# Editing an antibody Fv against a DUF4440 domain-containing protein

The target was a DUF4440 domain-containing protein from Bacillaceae.

Target sequence: MTYDYQELNDLLANDFLEFGSSGNSYDKKAQLYAVSNRTTTNNSIQFTVTDFNIKLLASYVLLATYRTYRHNDSKLALRSSIWKLNEGKWQMIFHQGTPTT

Starting Fv, with heavy (HC) and light (LC) chains each numbered sequentially: VH: EVQLVESGGGLVQPGGSLRLSCAASGFTSSLYVMHWVRQAPGKGLEWVASIMPGYNYKSYADSVKGRFTISADTSKNTAYLQMNSLRAEDTAVYYCARSSIRHFLVGMEYWGQGTLVTVSS VL: DIQMTQSPSSLSASVGDRVTITCRASQSIGPLLAWYQQKPGKAPKLLIYSATYLESGVPSRFSGSRSGTDFTLTISSLQPEDFATYYCQQGNVQSSNLYTFGQGTKVEIK

Predicted starting complex, target first:
């Protein structure tokens, strides 16, 4: 399932950072730009999530780790995200997906 | 206006099966968790099962594993609880509830009014 | 699995009283705790999320606090509509994504 622009804007912290598998970094503007440029919203992408875990890093800072299997191309990845509670709203400040062999 | 409406409760014999539905309307978020929570007469709340639609992520209380199956049809905005091998201790009011990312998928912001399941000979 | 021990199981109080209800988690859950109010024959209502944040539309006399694995719901000045049963609930996904409610605290008029 993919996010639309408004949903993604609310989900990502203003200081959001992602490390892509290509070795590039992406910020919130880059992610919002990518969503804005999609020709369609595609609900057909299916993921299976396993091994979901939450670790407390600080009172209002959480590390989420999990596995994903993307059905359309059978890609497996380990994923990590850091979440922070900002003014009553949980927002992602970091994401990294690591493809597995 | 946002709304959750449960249906499918009723009287069933031990060992029987029943399917509950939770129809959702008025919601716009795509990152959420749907829950089933039950309350036996005169007792407290007991979490039963949860699903994160779109991610095929499901979890169950130990008391229902292997007997109950949670599922969702996102095209109908409906979650389901298939209950098999029912026992007398499954008698309860069954609520559906919804969490969003605002509450980090934990706080159940919205609740239906519940549907009664009675398992009795 | 994470157990939530809620105390007291019941209490009697008068309008205007300060009421305190506690929950203790059997292990660390961070701030991932919610408080609910339930009146007879009604669905539960979310009061507090993320341990200390007031849900929209909930009166400011309700507050939540956390010290380690001890969580407290406080009603600063009890009102007639606050006579209900209160539950805490955690959703720490570290243990196979289990959600756990406390056993409840019934608040009755004295």
């Amino acid at each position: 399932m993919t996010y639309d622009y408004q949903e993604l804007n609310d989900l990502l912290a203003n200081d959001f950072l992602e490390f892509g598998s290509s070795g590039n970094s992406y910020d919130k503007k880059a992610q919002l730009y990518a969503v804005s440029n999609r020709t369609t919203t595609n609900n057909s992408i299916q993921f299976t999530v396993t091994d979901f875990n939450i670790k407390l890093l600080a009172s209002y800072v959480l590390l989420a780790t999990y596995r994903t299997y993307r059905h359309n191309d059978s890609k497996l990845a380990l994923r990590s995200s850091i979440w922070k509670l900002n003014e009553g709203k949980w927002q992602m400040i970091f994401h990294q997906g690591t493809p597995t062999t | 206006e946002v709304q959750l409406v449960e249906s499918g409760g009723g009287l069933v014999q031990p060992g029987g099966s029943l399917r509950l539905s939770c129809a959702a309307s008025g919601f716009t978020s795509s990152l959420y968790v749907m829950h089933w929570v039950r309350q036996a007469p005169g007792k407290g709340l007991e979490w039963v099962a949860s699903i994160m639609p779109g991610y095929n992520y499901k979890s169950y209380a130990d008391s229902v594993k292997g007997r109950f199956t949670i599922s969702a049809d996102t095209s109908k905005n409906t979650a389901y609880l298939q209950m098999n091998s029912l026992r007398a201790e499954d008698t309860a009011v069954y609520y559906c509830a919804r969490s969003s990312i605002r509450h980090f998928l934990v706080g159940m912001e919205y609740w239906g009014q519940g549907t009664l399941v009675t398992v009795s000979s | 699995d994470i157990q939530m021990t809620q105390s007291p199981s019941s209490l009697s109080a008068s309008v205007g009283d300060r009421v305190t209800i506690t929950c203790r988690a059997s292990q660390s859950i961070g701030p991932l705790l919610a408080w609910y109010q339930q009146k007879p024959g009604k669905a539960p209502k979310l009061l507090i999320y993320s341990a200390t944040y007031l849900e929209s539309g909930v009166p400011s006399r309700f507050s939540g606090s956390r010290s380690g694995t001890d969580f407290t719901l406080t009603i600063s000045s009890l009102q007639p509509e606050d006579f209900a049963t209160y539950y805490c609930q955690q959703g720490n996904v570290q243990s196979s994504n289990l959600y756990t409610f406390g056993q409840g605290t019934k608040v009755e008029i004295k």

All structures and effects on binding were computed rather than measured, with each verdict reflecting how a model rated the predicted interface.

## Trial 1

LC Y49F with LC Y53F scored far below the starting design. LC Y49 had hydrogen-bonded to the backbone of target G88, and LC Y53 had rested against target L85 and G88. Without their hydroxyls, the Fv could not be placed reliably, suggesting that at least one mattered.

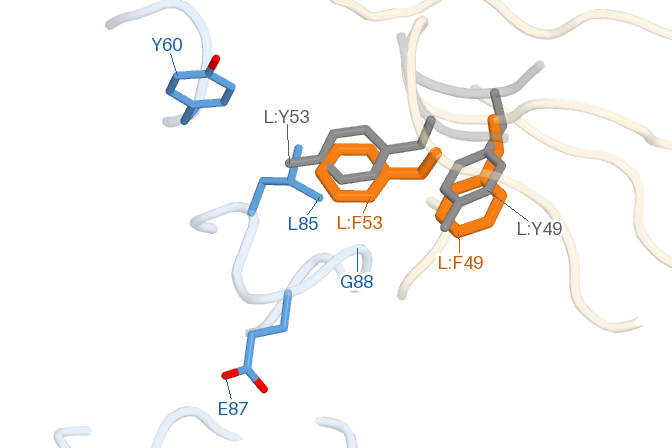
LC Y49F and Y53F beside target L85, E87 and G88, with old side chains gray, new ones orange and target residues blue. These views use one predicted model apiece and draw its polar contacts as dashes; the discussion ignores those that don't recur across predictions.

## Trial 2

HC H103S and LC V93I outperformed the start in silico and became the running best. HC position 103 still only grazed target W90. LC I93 kept contact with target F52 and I54 but left N53, while LC L32 gained target W90. Isoleucine may have suited this hydrophobic patch, although neither edit was tested alone.

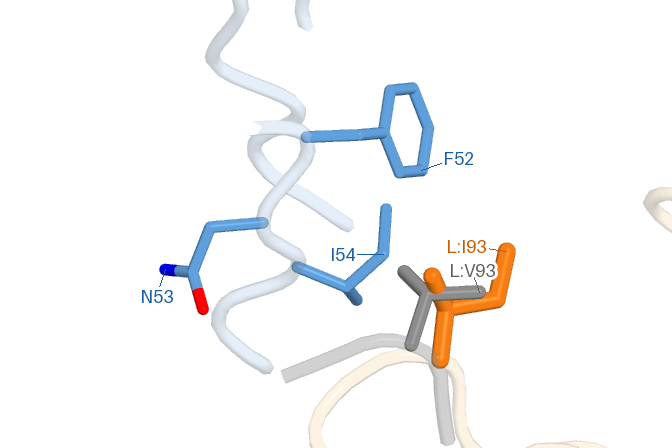
LC V93I beside target F52, N53 and I54.

## Trial 3

LC S28E with LC Y53A was predicted to diminish binding relative to the running best. LC position 28 remained peripheral, near target L56. Alanine gave up the tyrosine's contacts with target L85, E87 and G88, making the missing ring the likelier cause.

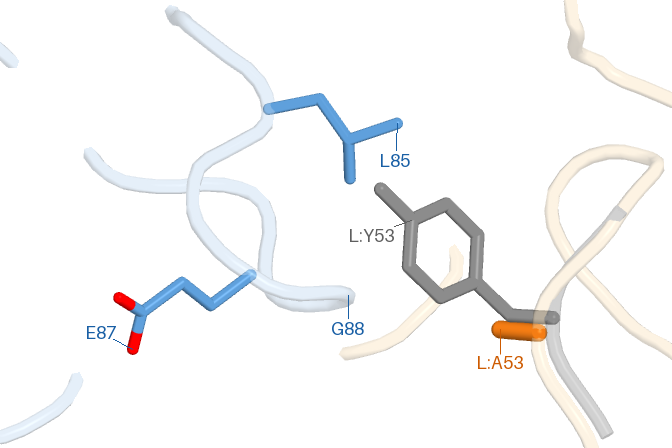
LC Y53A beside target L85, E87 and G88.

## Trial 4

HC L31V and HC R102M underperformed in silico. HC V31 gained contact with target Y3 and a backbone hydrogen bond to target E7. However, HC M102 lost the arginine's packing against target K89 and its backbone bond with target W90, which may have outweighed those gains.

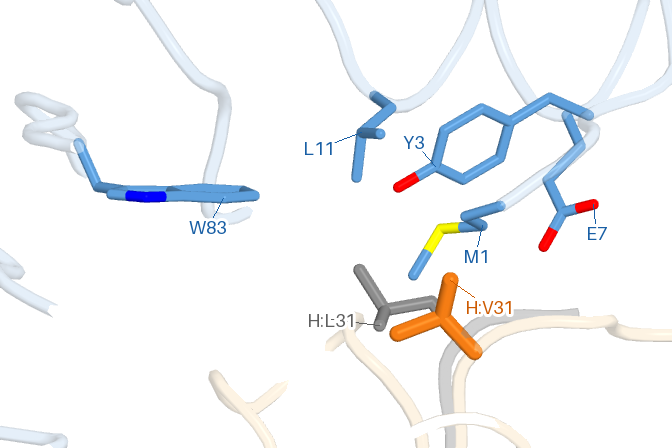
HC L31V near target Y3, E7, L11 and W83.

## Trial 5

HC N56V plus HC R102Y was far inferior by the score. HC position 56 stayed marginal. HC Y102 preserved the contacts with target K89 and W90 and added D10, while HC S30 lost target M1. These modest changes did not explain so large a drop.

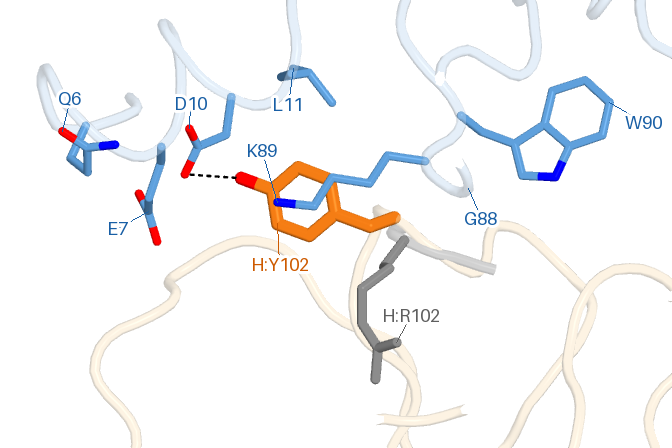
HC R102Y near target D10, K89 and W90.

## Trial 6

Together, HC S30Y, HC L31A and LC Q94M scored below the running best. HC Y30 traded hydrogen bonds with target T2 and E7 for packing on target Y3, E7 and L11, and HC A31 made no lasting contact. LC M94 lost the bond to the target I54 backbone. Packing apparently failed to compensate for the polar interactions.

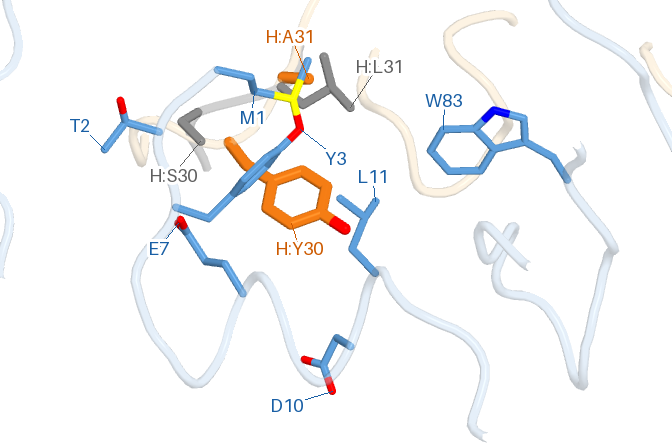
HC S30Y and L31A near target T2, Y3, E7 and L11.

## Trial 7

LC G30D, LC I93V and LC Q94T were predicted to diminish binding sharply. LC T94 lost the hydrogen bond to target I54, and LC D30 brought a charge near hydrophobic target I54, L56 and L62. LC P31 also lost target S59 and W90. Any of these could have hurt, despite new hydrogen bonds elsewhere.

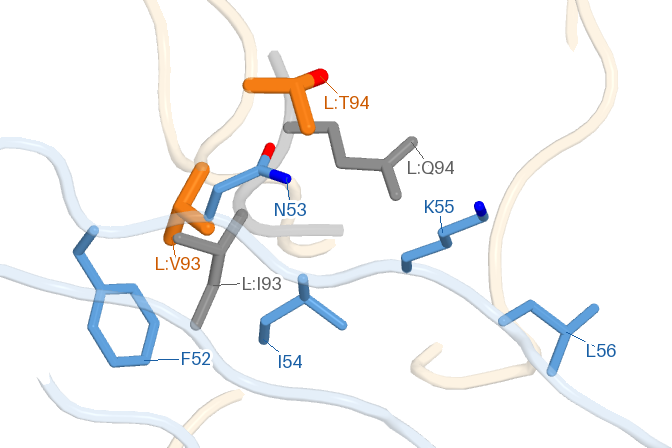
LC I93V and Q94T beside target F52, N53 and I54.

## Trial 8

HC R102L with LC Y53F greatly underperformed in silico. HC L102 lay against target D10 and L11, abandoning K89 and the backbone bond with W90. LC F53 retained target L85 and G88 but lost E87. Both edits thus seemed to loosen the hold on target residues 87–90.

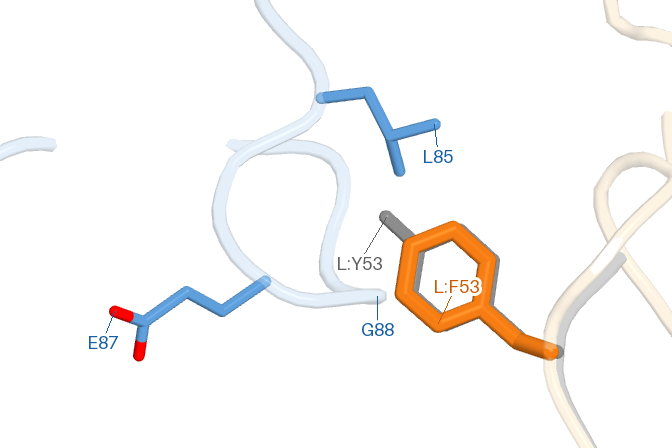
LC Y53F beside target L85, E87 and G88.

## Trial 9

HC N56D and LC Y49E scored far below the running best. HC D56 gained packing against target T48, but HC Y55 lost its backbone bond with target V49. LC E49 forfeited the tyrosine's hydrogen bond and close fit at target G88, and its charge may have been unwelcome near target E87.

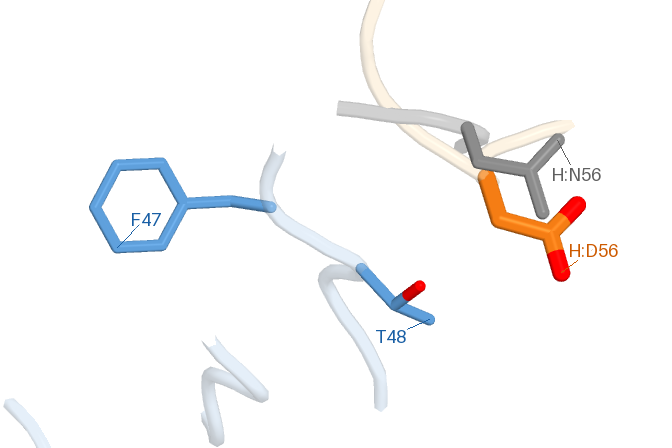
HC N56D beside target F47 and T48.

## Trial 10

With HC T28D and LC S50L, the design was far inferior by the score. HC T28 had brushed target E7, and LC S50 had hydrogen-bonded to target W90. No dependable pose emerged, so repulsion from target E7 and crowding by leucine remained only possibilities.

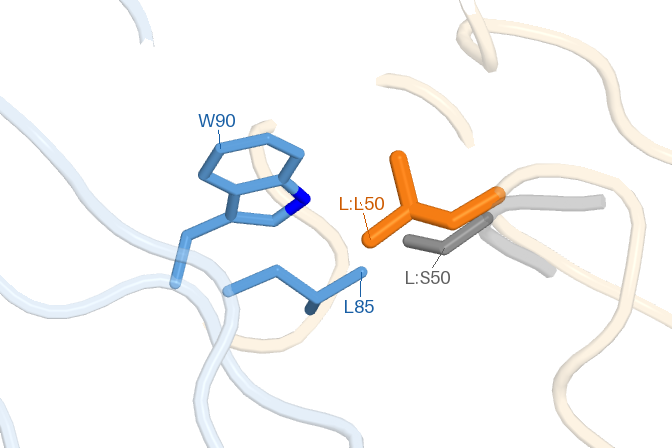
LC S50L laid onto the earlier design's pose, beside target L85 and W90.

## Trial 11

HC S103Y and LC Q94T underperformed the running best in silico. Despite its size, HC Y103 only skimmed target W90. LC T94 contacted target N53 and I54 without bonding to the I54 backbone, plausibly because threonine lacks glutamine's reach.

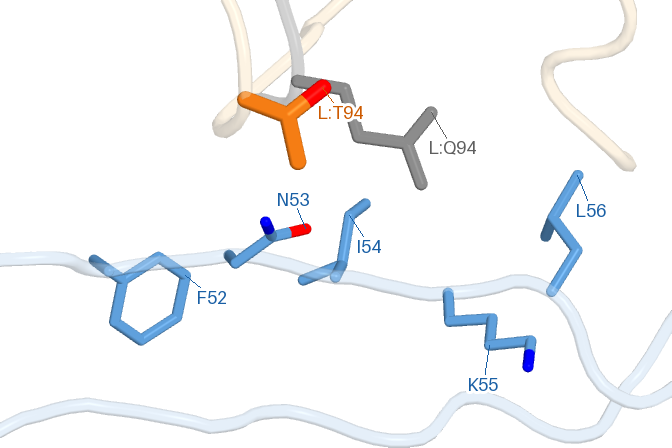
LC Q94T beside target N53, I54 and L56.

## Trial 12

HC S103L plus LC S28L was predicted to diminish binding. Neither leucine found a snug hydrophobic site: HC L103 lightly touched target G88 and W90, and LC L28 had no consistent partner. The cost may have been indirect, since HC S30 lost target M1 and HC I101 lost target W83.

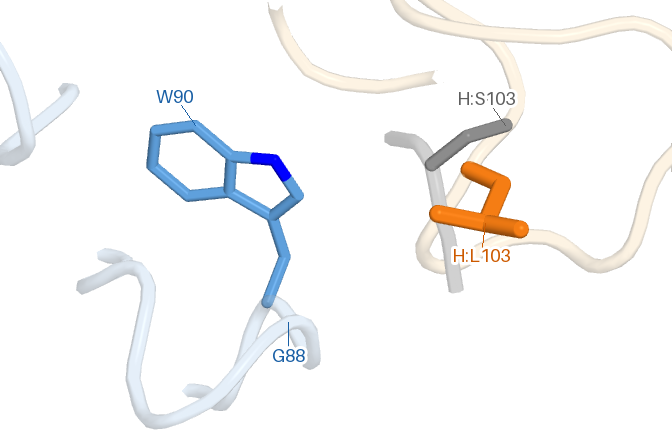
HC S103L near target G88 and W90.

## Trial 13

HC Y57E with LC Y53F scored far below the running best, and the model could not settle on a pose. HC Y57 had covered target V49 and F52, a nonpolar surface probably ill-suited to glutamate. LC Y53 also lost its hydroxyl, so the causes could not be separated.

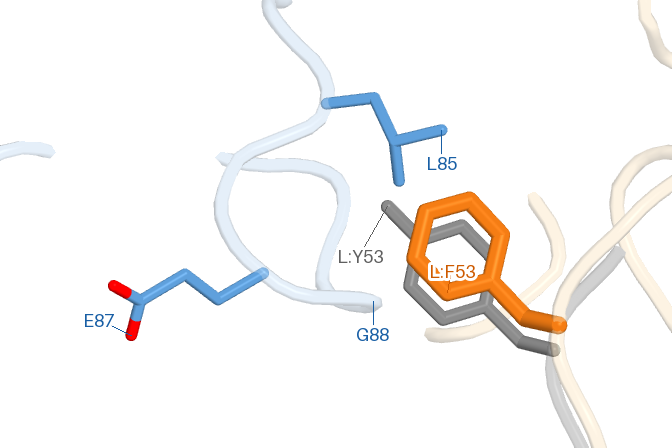
LC Y53F with target L85, E87 and G88.

## Trial 14

HC S30M, LC S50I and LC Y53N underperformed by a wide margin in silico. They removed the serine hydroxyls that had bonded to target E7 and W90, along with the ring lying over target L85, E87 and G88. The resulting pose was too uncertain to interpret.

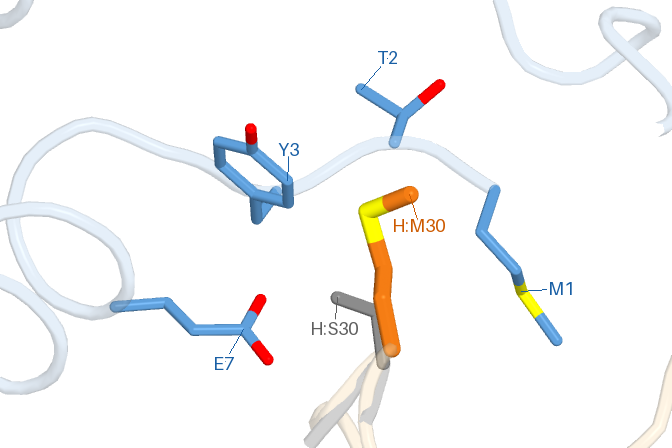
HC S30M laid onto the earlier design's pose, near target M1, T2, Y3 and E7.

## Trial 15

HC Y55F, HC R102Q and LC S50V were predicted to boost binding, and all were carried forward. In a shifted pose, HC Q102 kept the backbone pairing with target W90 and added side-chain hydrogen bonds to the backbones of target D10 and W90. An amide can both donate and accept, which may explain why glutamine made bonds that methionine, tyrosine and leucine had not.

LC V50 exchanged serine's bond to target W90 for packing against target L85 and G88. HC F55 contacted target V49 and F52 but lost its backbone bond with V49. No single edit could be credited.

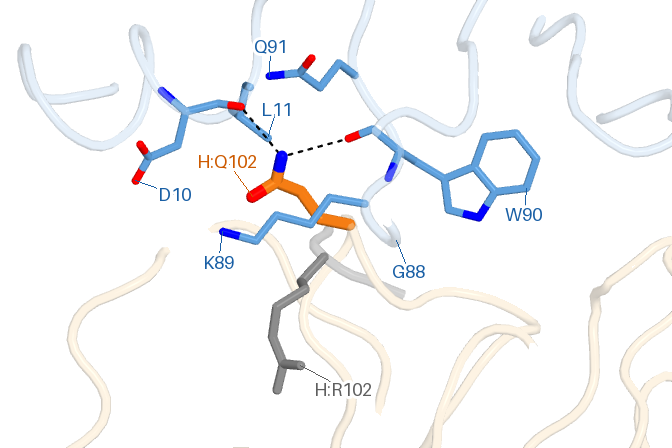
HC R102Q among target D10, L11, K89 and W90.

## Trial 16

HC L31I and HC P53Y scored about level with the running best and were not kept. HC I31 held target Y3 but let go of M1. HC position 53 made no stable target contact as either residue, consistent with the neutral result.

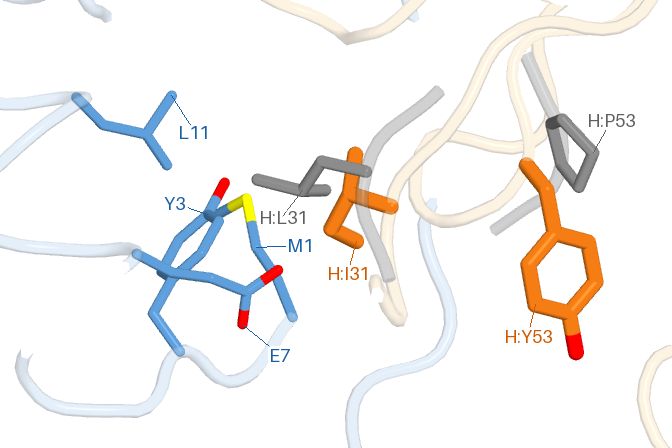
HC L31I and P53Y with target M1, Y3, E7 and L11.

## Trial 17

HC N56T with LC Y53W was far inferior by the score. The Fv docked differently: HC T56 left the target V49 backbone for target Q46, F47, T48 and H71, while LC W53 left target E87 and G88 for L56, Y60 and W90. The bulkier ring may not have fitted the tyrosine's site, though either edit could have driven the move.

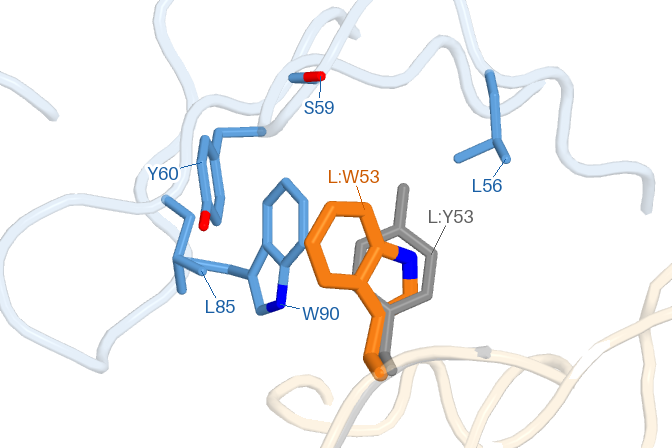
LC Y53W near target L56, Y60 and W90, with the old binder laid onto the new pose.

## Trial 18

HC G54V and LC G30Y outperformed the running best in silico and were kept. Both glycines had sat at the fringe of the interface. HC V54 now reached target M1, and LC Y30 spread across target L56, S59 and Y60. Covering this additional surface probably helped, though each edit's share was unknown.

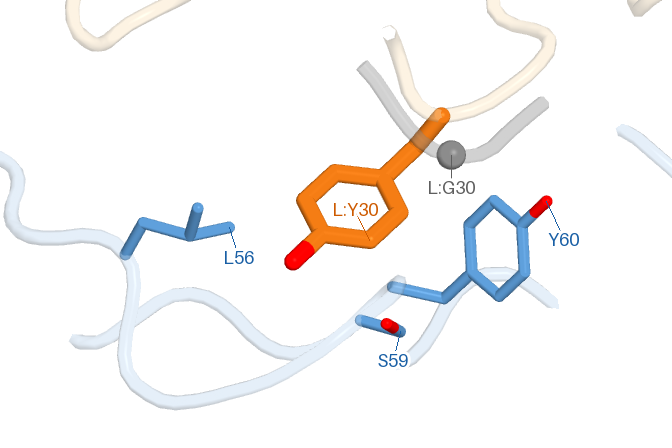
LC G30Y beside target L56, S59 and Y60.

## The final design

The design from trial 18 was the overall best and scored far above the start, with a confidently predicted interface. It carried HC G54V, Y55F, R102Q and H103S, together with LC G30Y, S50V and V93I.

Final sequence: VH: EVQLVESGGGLVQPGGSLRLSCAASGFTSSLYVMHWVRQAPGKGLEWVASIMPVFNYKSYADSVKGRFTISADTSKNTAYLQMNSLRAEDTAVYYCARSSIQSFLVGMEYWGQGTLVTVSS VL: DIQMTQSPSSLSASVGDRVTITCRASQSIYPLLAWYQQKPGKAPKLLIYVATYLESGVPSRFSGSRSGTDFTLTISSLQPEDFATYYCQQGNIQSSNLYTFGQGTKVEIK

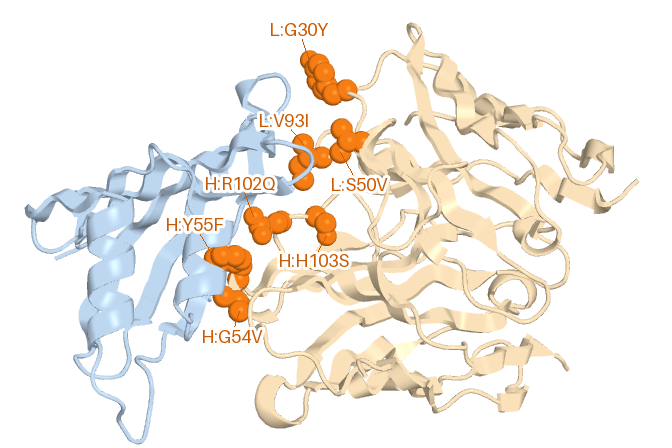
The whole final complex, with the target pale blue, the binder pale orange and side chains that differ from the start as orange spheres.

## What this target wants from a binder

The predictions favored aromatic and aliphatic side chains along the target's hydrophobic surface. HC F55 and Y57 covered target F52, HC F104 and LC I93 met target I54, and LC Y30 and P31 lay against target Y60. At the target's N-terminal end, HC V54 and L31 supplied packing, while HC S29 bonded to target E7.

Around target residues 85–90, the predictions favored glutamine at HC 102 for bonding to the target backbone, compact valine at LC 50, and tyrosines at LC 49 and 53. They also favored retaining small serines at HC 30 and 103 and glutamine at LC 94, although the last ended up against target L56 without its earlier hydrogen bond.

They disfavored designs that replaced LC Y49 or Y53, put leucine or isoleucine at LC 50, placed hydrophobic residues at HC 102, or introduced acidic side chains, especially near nonpolar patches or the target's own acids. Because every trial combined edits, these preferences for individual positions remained inferences.